Substitutions in a nanobody against a metal-sulfur cluster assembly factor

The nanobody covered a surface made of loops and flanking helices on a metal-sulfur cluster assembly factor from Pseudomonadota. This surface offered aromatic rings, prolines, exposed backbone groups and a few charged side chains.

Target sequence: MSEAARPDESVVWNALRTVYDPEVGENIVDLGLVYRLETRPGAVDLDITMTTPACPAAGSIAAEAEAAVRSACAPGTEVHVEVVFDPPWTPERMSEEVKQRFGW

Starting nanobody: EVQLVESGGGVVQPGGSLRLSCAASGFTSDSFVMYWYRQAAGIERELIASIMLFYGAKYVDSVKGRFTISRDNSENTMYLQMNSLRAEDTGLYYCAKVDTSGYSYTRPAGPENLVWGQGTLVTVSS

In silico complex, binder last:
């Protein structure tokens, strides 16, 4: 029997940086939308949030995050993404670079 | 298609007030962030205020306490209330927003992806 590899967290973070919020135009990592990233043998667990509580793109962003992470990890890796809204997102969660672009 | 039109500029004495408007058309949804910039003669355009949907506004120190940005989404209009005007506030005032028409879940925003209005001139003279 084979043991599933634990995904490399840096690979997962890099995959998530390729996922964008199309209403904002910034990647979800720099927006501070990734609340939890945990790896286990053969699996990745993610909690992501949205910049607004009524984001119509929430499901699409979550699906794109799952796809990007799955594509970057070994075949058969389980990827679980949950959209969460607690605690509420605030602009202070953005990277310094994005905050400067928004005048924040 | 997407257009921003500023209005409300004019000539005012120091200490006076003006209210600028930025009318937006051709947008399919509310913009996440909108901006006011100004450009004095011989100086590059500078950001002076931004407003973020649901999160309020930020201002540069030189206008803080004197200028107030606000937004009326039912009229698709942003405002800049300018009080206690000074000679150094003289300049061409622009509103701006990010053009999201080419964005996708995998396509980054371009570095200069702002839509600008034509500007409205504010002159503060004694």
């Amino acid at each position: 029997m084979s043991e599933a590899a634990r995904p490399d967290e840096s690979v997962v973070w890099n995959a998530l940086r390729t996922v964008y919020d199309p209403e904002v135009g910034e990647n979800i990592v720099d927006l501070g939308l990734v609340y939890r990233l945990e790896t286990r043998p053969g699996a990745v667990d993610l909690d992501i949030t949205m910049t607004t509580p009524a984001c119509p793109a929430a499901g699409s962003i979550a699906a794109e995050a799952e796809a990007a992470v799955r594509s970057a990890c070994a075949p058969g890796t389980e990827v679980h993404v949950e959209v969460v809204f607690d605690p509420p997102w605030t602009p202070e969660r953005m990277s310094e670079e994005v905050k400067q672009r928004f005048g924040w | 298609e997407v257009q921003l039109v500023e209005s409300g500029g004019g000539v005012v004495q120091p200490g006076g007030s003006l209210r600028l408007s930025c009318a937006a058309s051709g947008f399919t949804s509310d913009s996440f962030v909108m901006y006011w910039y100004r450009q004095a003669a011989g100086i590059e355009r500078e950001l002076i205020a931004s407003i973020m949907l649901f999160y309020g506004a930020k201002y540069v120190d030189s206008v803080k306490g004197r200028f107030t940005i606000s937004r009326d989404n039912s009229e698709n209009t942003m405002y800049l209330q300018m009080n206690s005007l000074r000679a150094e506030d003289t300049g061409l005032y622009y509103c701006a927003k990010v053009d999201t028409s080419g964005y996708s879940y995998t396509r980054p925003a371009g570095p200069e992806n702002l839509v600008w209005g034509q500007g409205t001139l504010v002159t503060v003279s004694s």

Residues are numbered sequentially along each chain, without an antibody numbering scheme. At the start, Phe32 of CDR1 lay against target Val24, Thr51, Trp89 and Phe102. CDR2 covered the region around target Pro91 and Trp104, while CDR3 spanned the target loop from Tyr20 to Gly25 and a neighbouring helix. All structures and effects described here were computed, and none was confirmed by experiment. Each mutant was compared with the parent sequence, meaning the best design up to that point.

1. With F32Q in CDR1 and K58N in CDR2, predicted affinity decreased sharply. Gln32 gave up the ring's hydrophobic contacts and only grazed target Glu23. Asn58 stayed against target Trp104 and added a hydrogen bond to the Gly103 backbone, so the missing ring seemed the likelier cause.

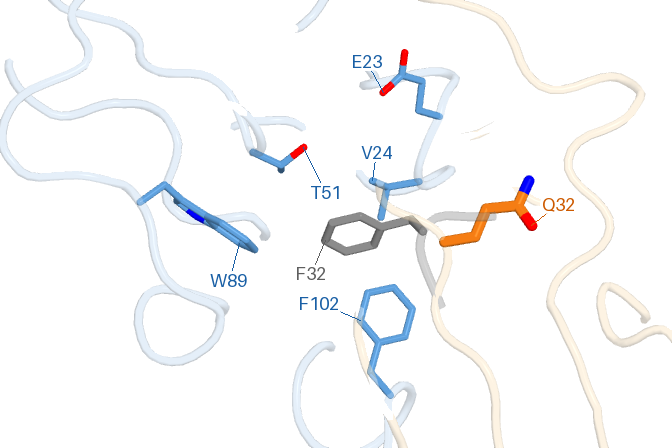
F32Q near target Val24, Thr51, Trp89 and Phe102, with the old side chain gray, the new one orange and target residues blue. The close-ups each come from a single predicted structure, whose polar contacts are dashed; the description keeps to bonds found in a majority of the models.

2. Combining S50Y in CDR2 with S104L in CDR3 had a strongly negative predicted effect. Ser50 had hydrogen-bonded to the backbone of target Phe102, while Ser104 had only brushed target Tyr20 and Pro22. The mutant could not be placed reliably, so crowding by the larger tyrosine remained a guess.

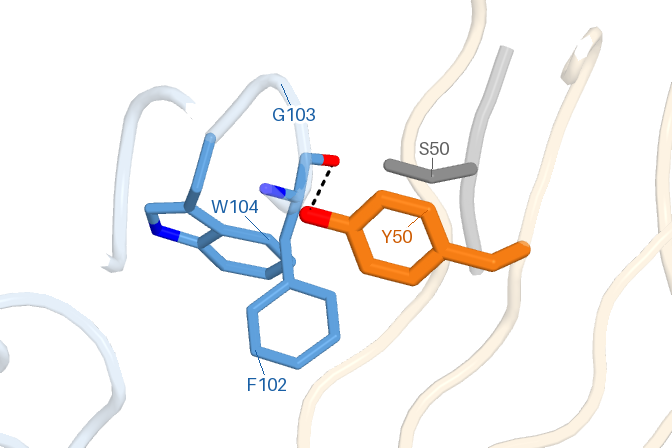
S50Y beside target Phe102, Gly103 and Trp104.

3. The CDR3 substitutions Y103I and Y105E lowered predicted affinity. Ile103 lost target Pro22 and Val24, though it reached Tyr20. Tyr105 had formed a backbone hydrogen bond with target Tyr20 and rested against Pro22 and the helix bearing Ile61 and Glu64, whereas Glu105 met only target Thr18. A carboxylate probably suited this partly nonpolar, partly acidic patch poorly.

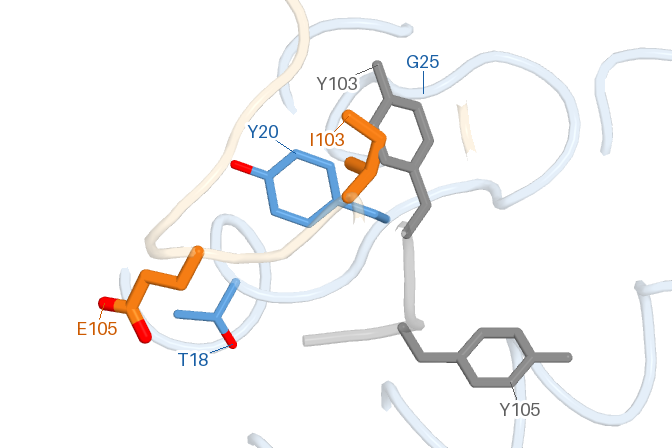
Y103I and Y105E near target Thr18, Tyr20 and Gly25, with the old binder laid onto the new pose.

4. After G56W in CDR2, the modelled interface deteriorated. Where glycine had scarcely reached target Trp104, the indole contacted Thr90, Pro91 and Trp104. However, the binder shifted, losing the Ser50 hydrogen bond and Met52 contact with target Phe102, and the Phe54 contact with target Thr52. These losses apparently outweighed the gain.

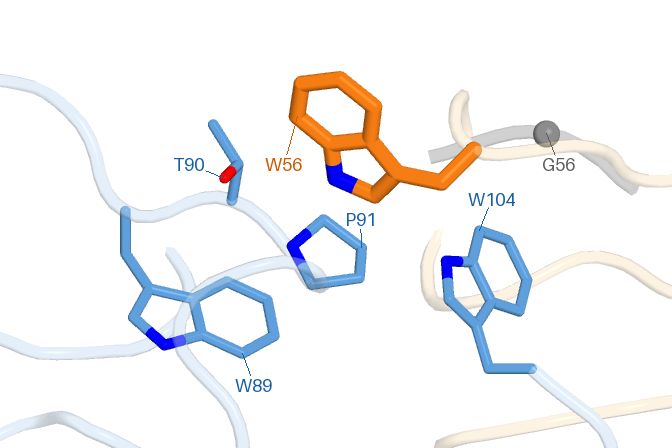
G56W beside target Trp89, Thr90, Pro91 and Trp104.

5. With M52I and A57S in CDR2, predicted affinity increased, and both entered the parent sequence. Ile52 met target Pro91, Phe102 and Trp104 as methionine had, and position 57 still only skimmed Trp104. The contacts did not explain the gain, although a stiffer, branched side chain may have fitted this hydrophobic patch better.

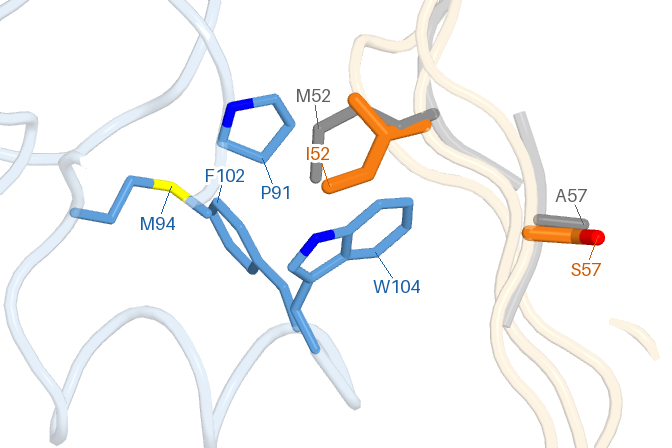
M52I and A57S near target Pro91, Met94, Phe102 and Trp104.

6. The CDR2 pair I52L and K58H had a negative predicted effect. Leu52 retained the partners of isoleucine, and His58 added a hydrogen bond to the backbone of target Gly103, but binder Phe32 lost target Thr51. A subtle change in fit may have mattered more than the extra bond.

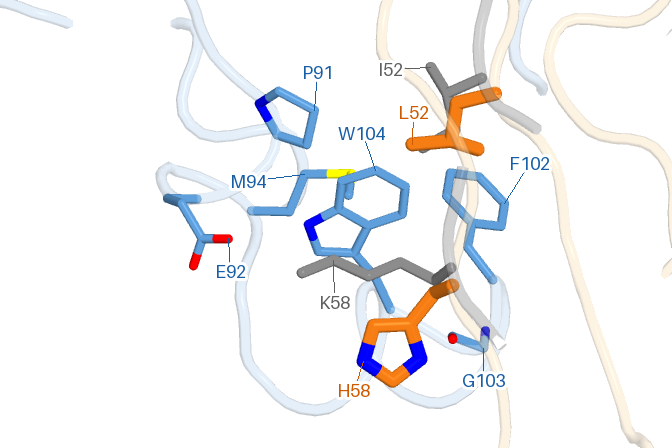
I52L and K58H near target Pro91, Phe102, Gly103 and Trp104.

7. For S29K with F32W, both in CDR1, predicted affinity was lower. Lys29 lost the faint contact of serine with target Glu23, while Trp32 kept the partners of phenylalanine. The contacts gave no clear reason, leaving either the larger ring or the new lysine as a possible cause.

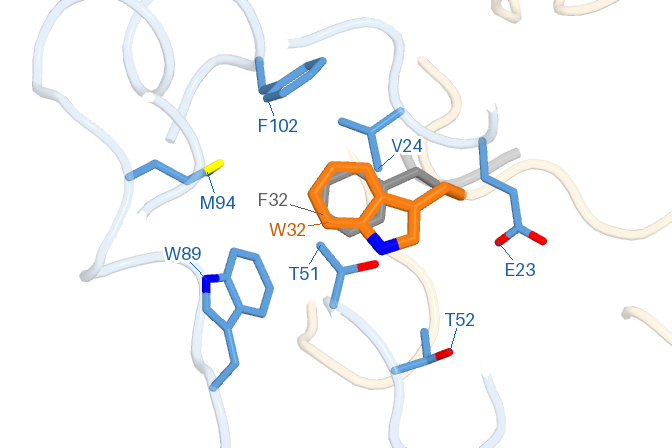
F32W among target Val24, Thr51, Trp89 and Phe102.

8. Pairing S29K with F32L decreased predicted affinity. Lys29 again found no lasting partner, and Leu32 held only target Val24, losing Thr51, Trp89 and Phe102. Leucine probably lacked the reach and flat face needed to span this site.

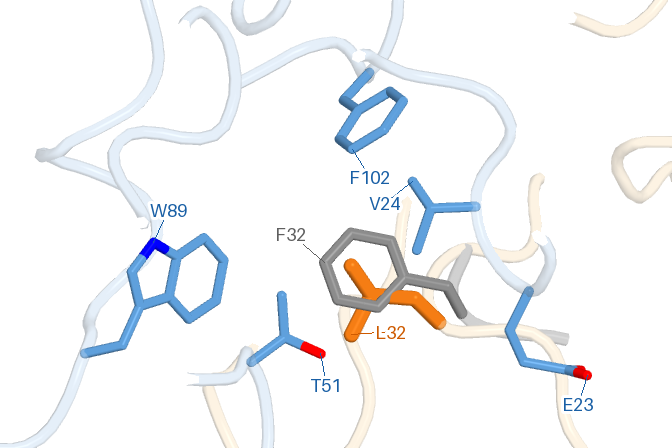
F32L among target Val24, Thr51, Trp89 and Phe102.

9. F32M alone made the modelled interface deteriorate markedly. Met32 kept target Val24 and Thr51 but lost Trp89 and Phe102, and binder Tyr103 lost target Pro22. This isolated substitution suggested that hydrophobicity was insufficient at position 32, and that contact between aromatic rings mattered.

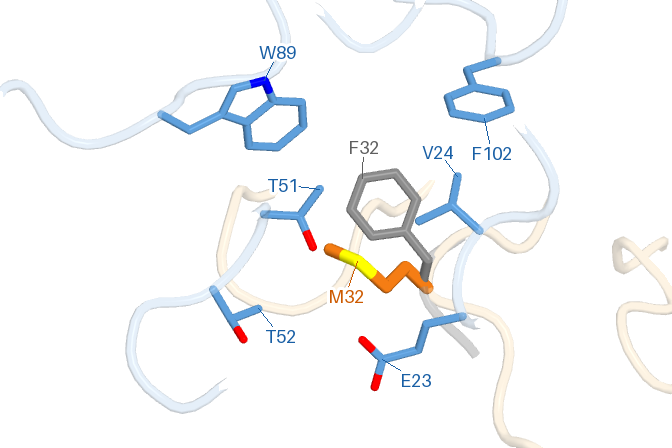
F32M among target Val24, Thr51, Trp89 and Phe102.

10. The mutant carrying F32L and the reversion I52M had lower predicted affinity. Leu32 again missed target Trp89 and Phe102, and binder Tyr105 lost target Ala57. Met52 added target Trp89 and binder Ser29 gained a hydrogen bond to target Glu23, but these evidently did not compensate.

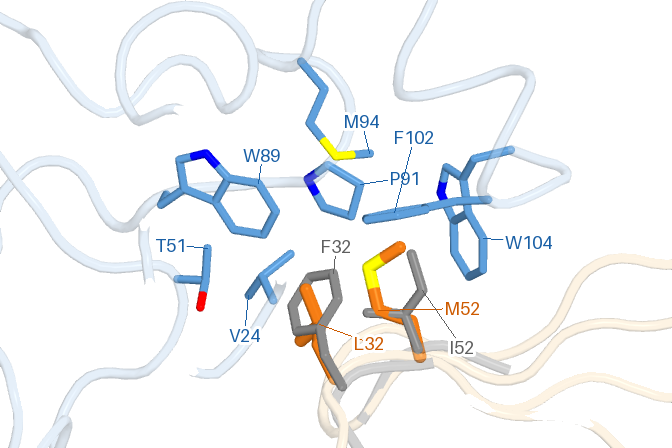
F32L and I52M near target Val24, Trp89, Pro91, Phe102 and Trp104.

11. When F32L was combined with R107P in CDR3, predicted affinity decreased steeply. No dependable binding arrangement emerged, so new contacts could not be assigned. Arg107 had only grazed target Tyr20, but proline may have distorted the loop, compounding the loss of the Phe32 ring.

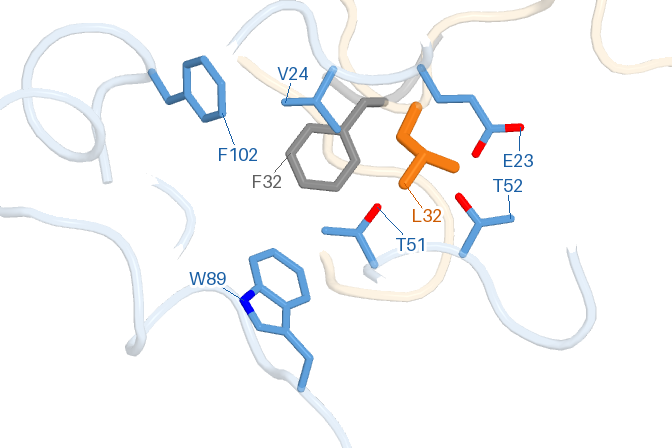
F32L near target Val24, Thr51, Trp89 and Phe102.

12. With L53R and G56W in CDR2, the modelled interface improved, and both were carried forward. Leu53 had lacked a stable partner, whereas Arg53 formed a salt bridge with target Glu23, hydrogen-bonded to Thr51 and lay against Thr52. Trp56 covered target Trp89, Thr90, Pro91 and Trp104, although binder Tyr35 and Tyr55 each lost a hydrogen bond. Since G56W alone had been unfavorable in an earlier parent, its value may have depended on its neighbours, or arginine may have outweighed its cost.

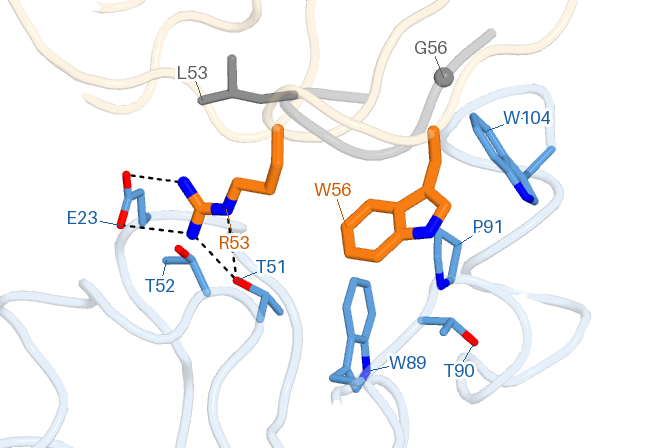
L53R and G56W near target Glu23, Thr51, Trp89, Pro91 and Trp104.

13. For Y103F and R107W in CDR3, the predicted effect was negative. Tyr103 had contacted target Pro22, Val24 and Gly25 and by now hydrogen-bonded to Arg101, but phenylalanine retained only Gly25. Trp107 found no steady partner. The tyrosine hydroxyl plausibly helped position its ring, though the substitutions were not tested separately.

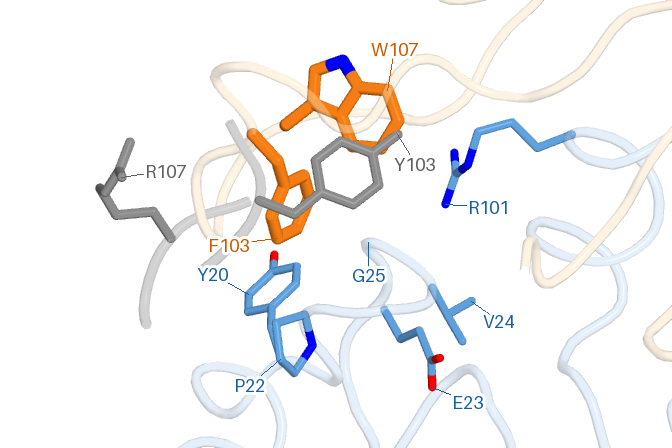
Y103F and R107W near target Tyr20, Pro22, Val24, Gly25 and Arg101.

14. S104K in CDR3 lowered predicted affinity. Serine had lightly touched target Tyr20 and Pro22, and lysine was similarly marginal against Tyr20 and Glu64, forming no salt bridge. Such faint contacts left the decrease unexplained.

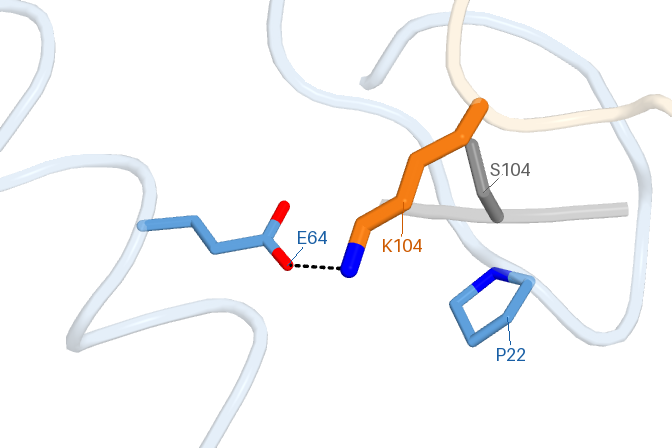
S104K beside target Pro22 and Glu64.

15. D30H in CDR1 with W56F in CDR2 left predicted affinity essentially unchanged, and the parent sequence was retained. His30 removed a negative charge near target Glu23. Phe56 kept target Thr90, Pro91 and Trp104 but lost Trp89, which binder Ile52 picked up. The two substitutions may have offset each other, or each mattered little.

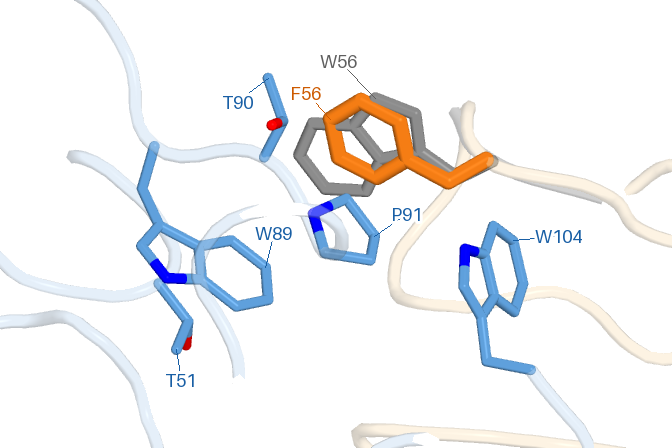
W56F beside target Trp89, Thr90, Pro91 and Trp104.

16. With V98P in CDR3, predicted affinity was higher, and this mutant became the parent sequence. Neither residue made lasting contact with the target, so the effect was presumably indirect. Proline may have restrained the base of the loop, and binder Asp30 no longer sat close to the like-charged target Glu23.

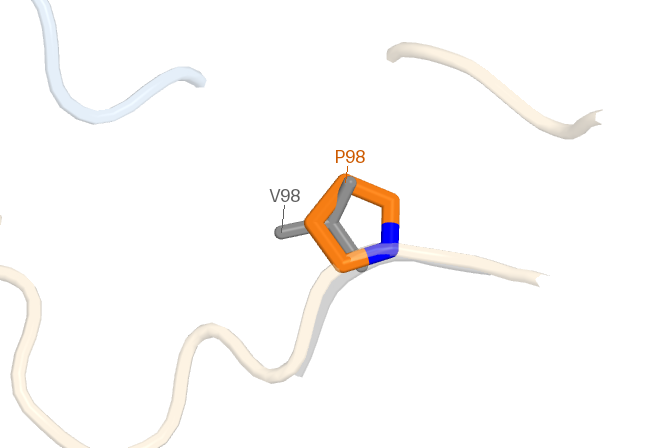
V98P, with no target residue near enough to be drawn.

17. Y35K in CDR1 with E112D in CDR3 had a strongly negative predicted effect. Lys35 still touched target Phe102 and hydrogen-bonded to the Arg101 backbone, but Asp112 lost the salt bridge that Glu112 had by then formed with that arginine. Replacing a ring with a positive charge beside target Arg101 may also have been costly.

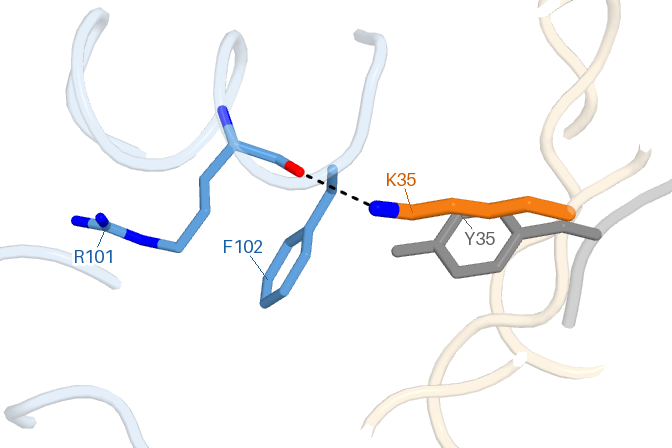
Y35K beside target Arg101 and Phe102.

18. The CDR2 reversion I52M, on its own, decreased predicted affinity greatly. Methionine kept target Pro91 and Trp104 and even added Met94 and Phe102, so the contacts did not account for the loss. As in mutant 5, the shape and rigidity of isoleucine seemed more useful than reach.

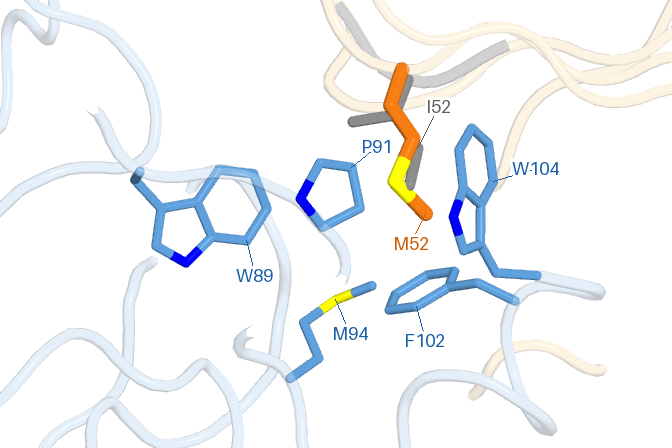
I52M among target Pro91, Met94, Phe102 and Trp104.

19. E112D alone in CDR3 had a neutral predicted effect and was not adopted. The shorter acid preserved the salt bridge with target Arg101, although binder Asp30 again approached target Glu23. This pointed to Y35K, alone or in combination with E112D, as the source of the decrease in mutant 17.

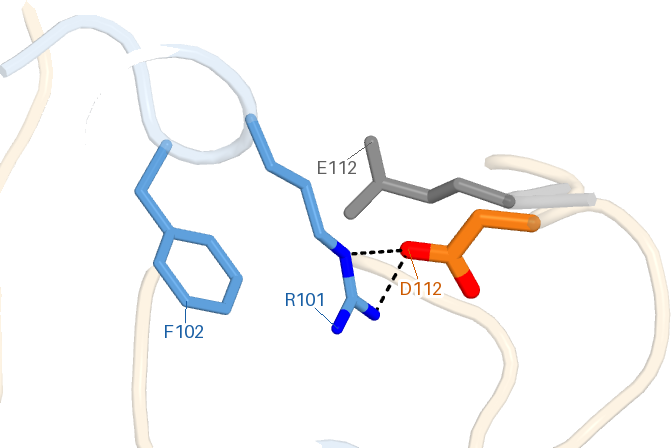
E112D beside target Arg101 and Phe102.

The best design overall was mutant 16, which carried M52I, L53R, G56W, A57S and V98P. Its predicted affinity was far higher than that of the starting nanobody, and its interface was modelled with confidence.

Final sequence: EVQLVESGGGVVQPGGSLRLSCAASGFTSDSFVMYWYRQAAGIERELIASIIRFYWSKYVDSVKGRFTISRDNSENTMYLQMNSLRAEDTGLYYCAKPDTSGYSYTRPAGPENLVWGQGTLVTVSS

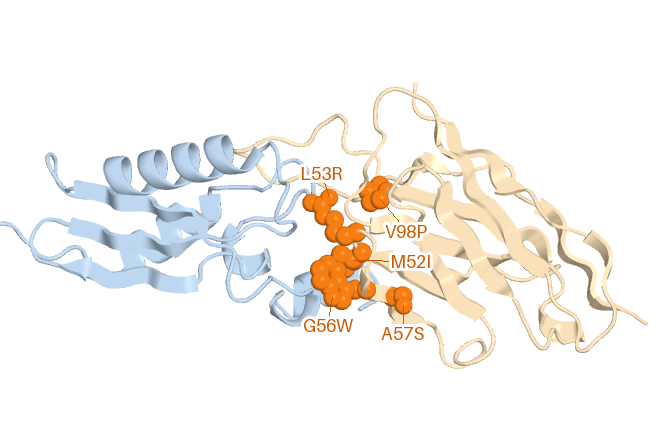
The final complex, with the target pale blue, the binder pale orange and side chains that differ from the start as orange spheres.

Against this target, the predictions favored an aromatic core in the binder: Phe32 against target Val24, Thr51, Trp89 and Phe102, Tyr103 along the target loop around Pro22, and Tyr105 between target Tyr20 and the Ile61 helix. In CDR2 they favored isoleucine at 52 against target Pro91 and Trp104, and arginine at 53 facing target Glu23, together with an aromatic ring at 56. Around target Arg101 and Phe102, they supported keeping binder Tyr35, a small Ser50 and either acid at 112. Proline was preferred at binder position 98, away from direct contact.

The predictions argued most clearly against methionine at binder positions 32 or 52 and lysine at 104. Every other replacement tried for Phe32, Tyr35, Ser50, Tyr103 or Tyr105 also accompanied lower predicted affinity, though always in double mutants. Extra contacts alone were a poor guide, and added bulk was favored only in some sequence contexts.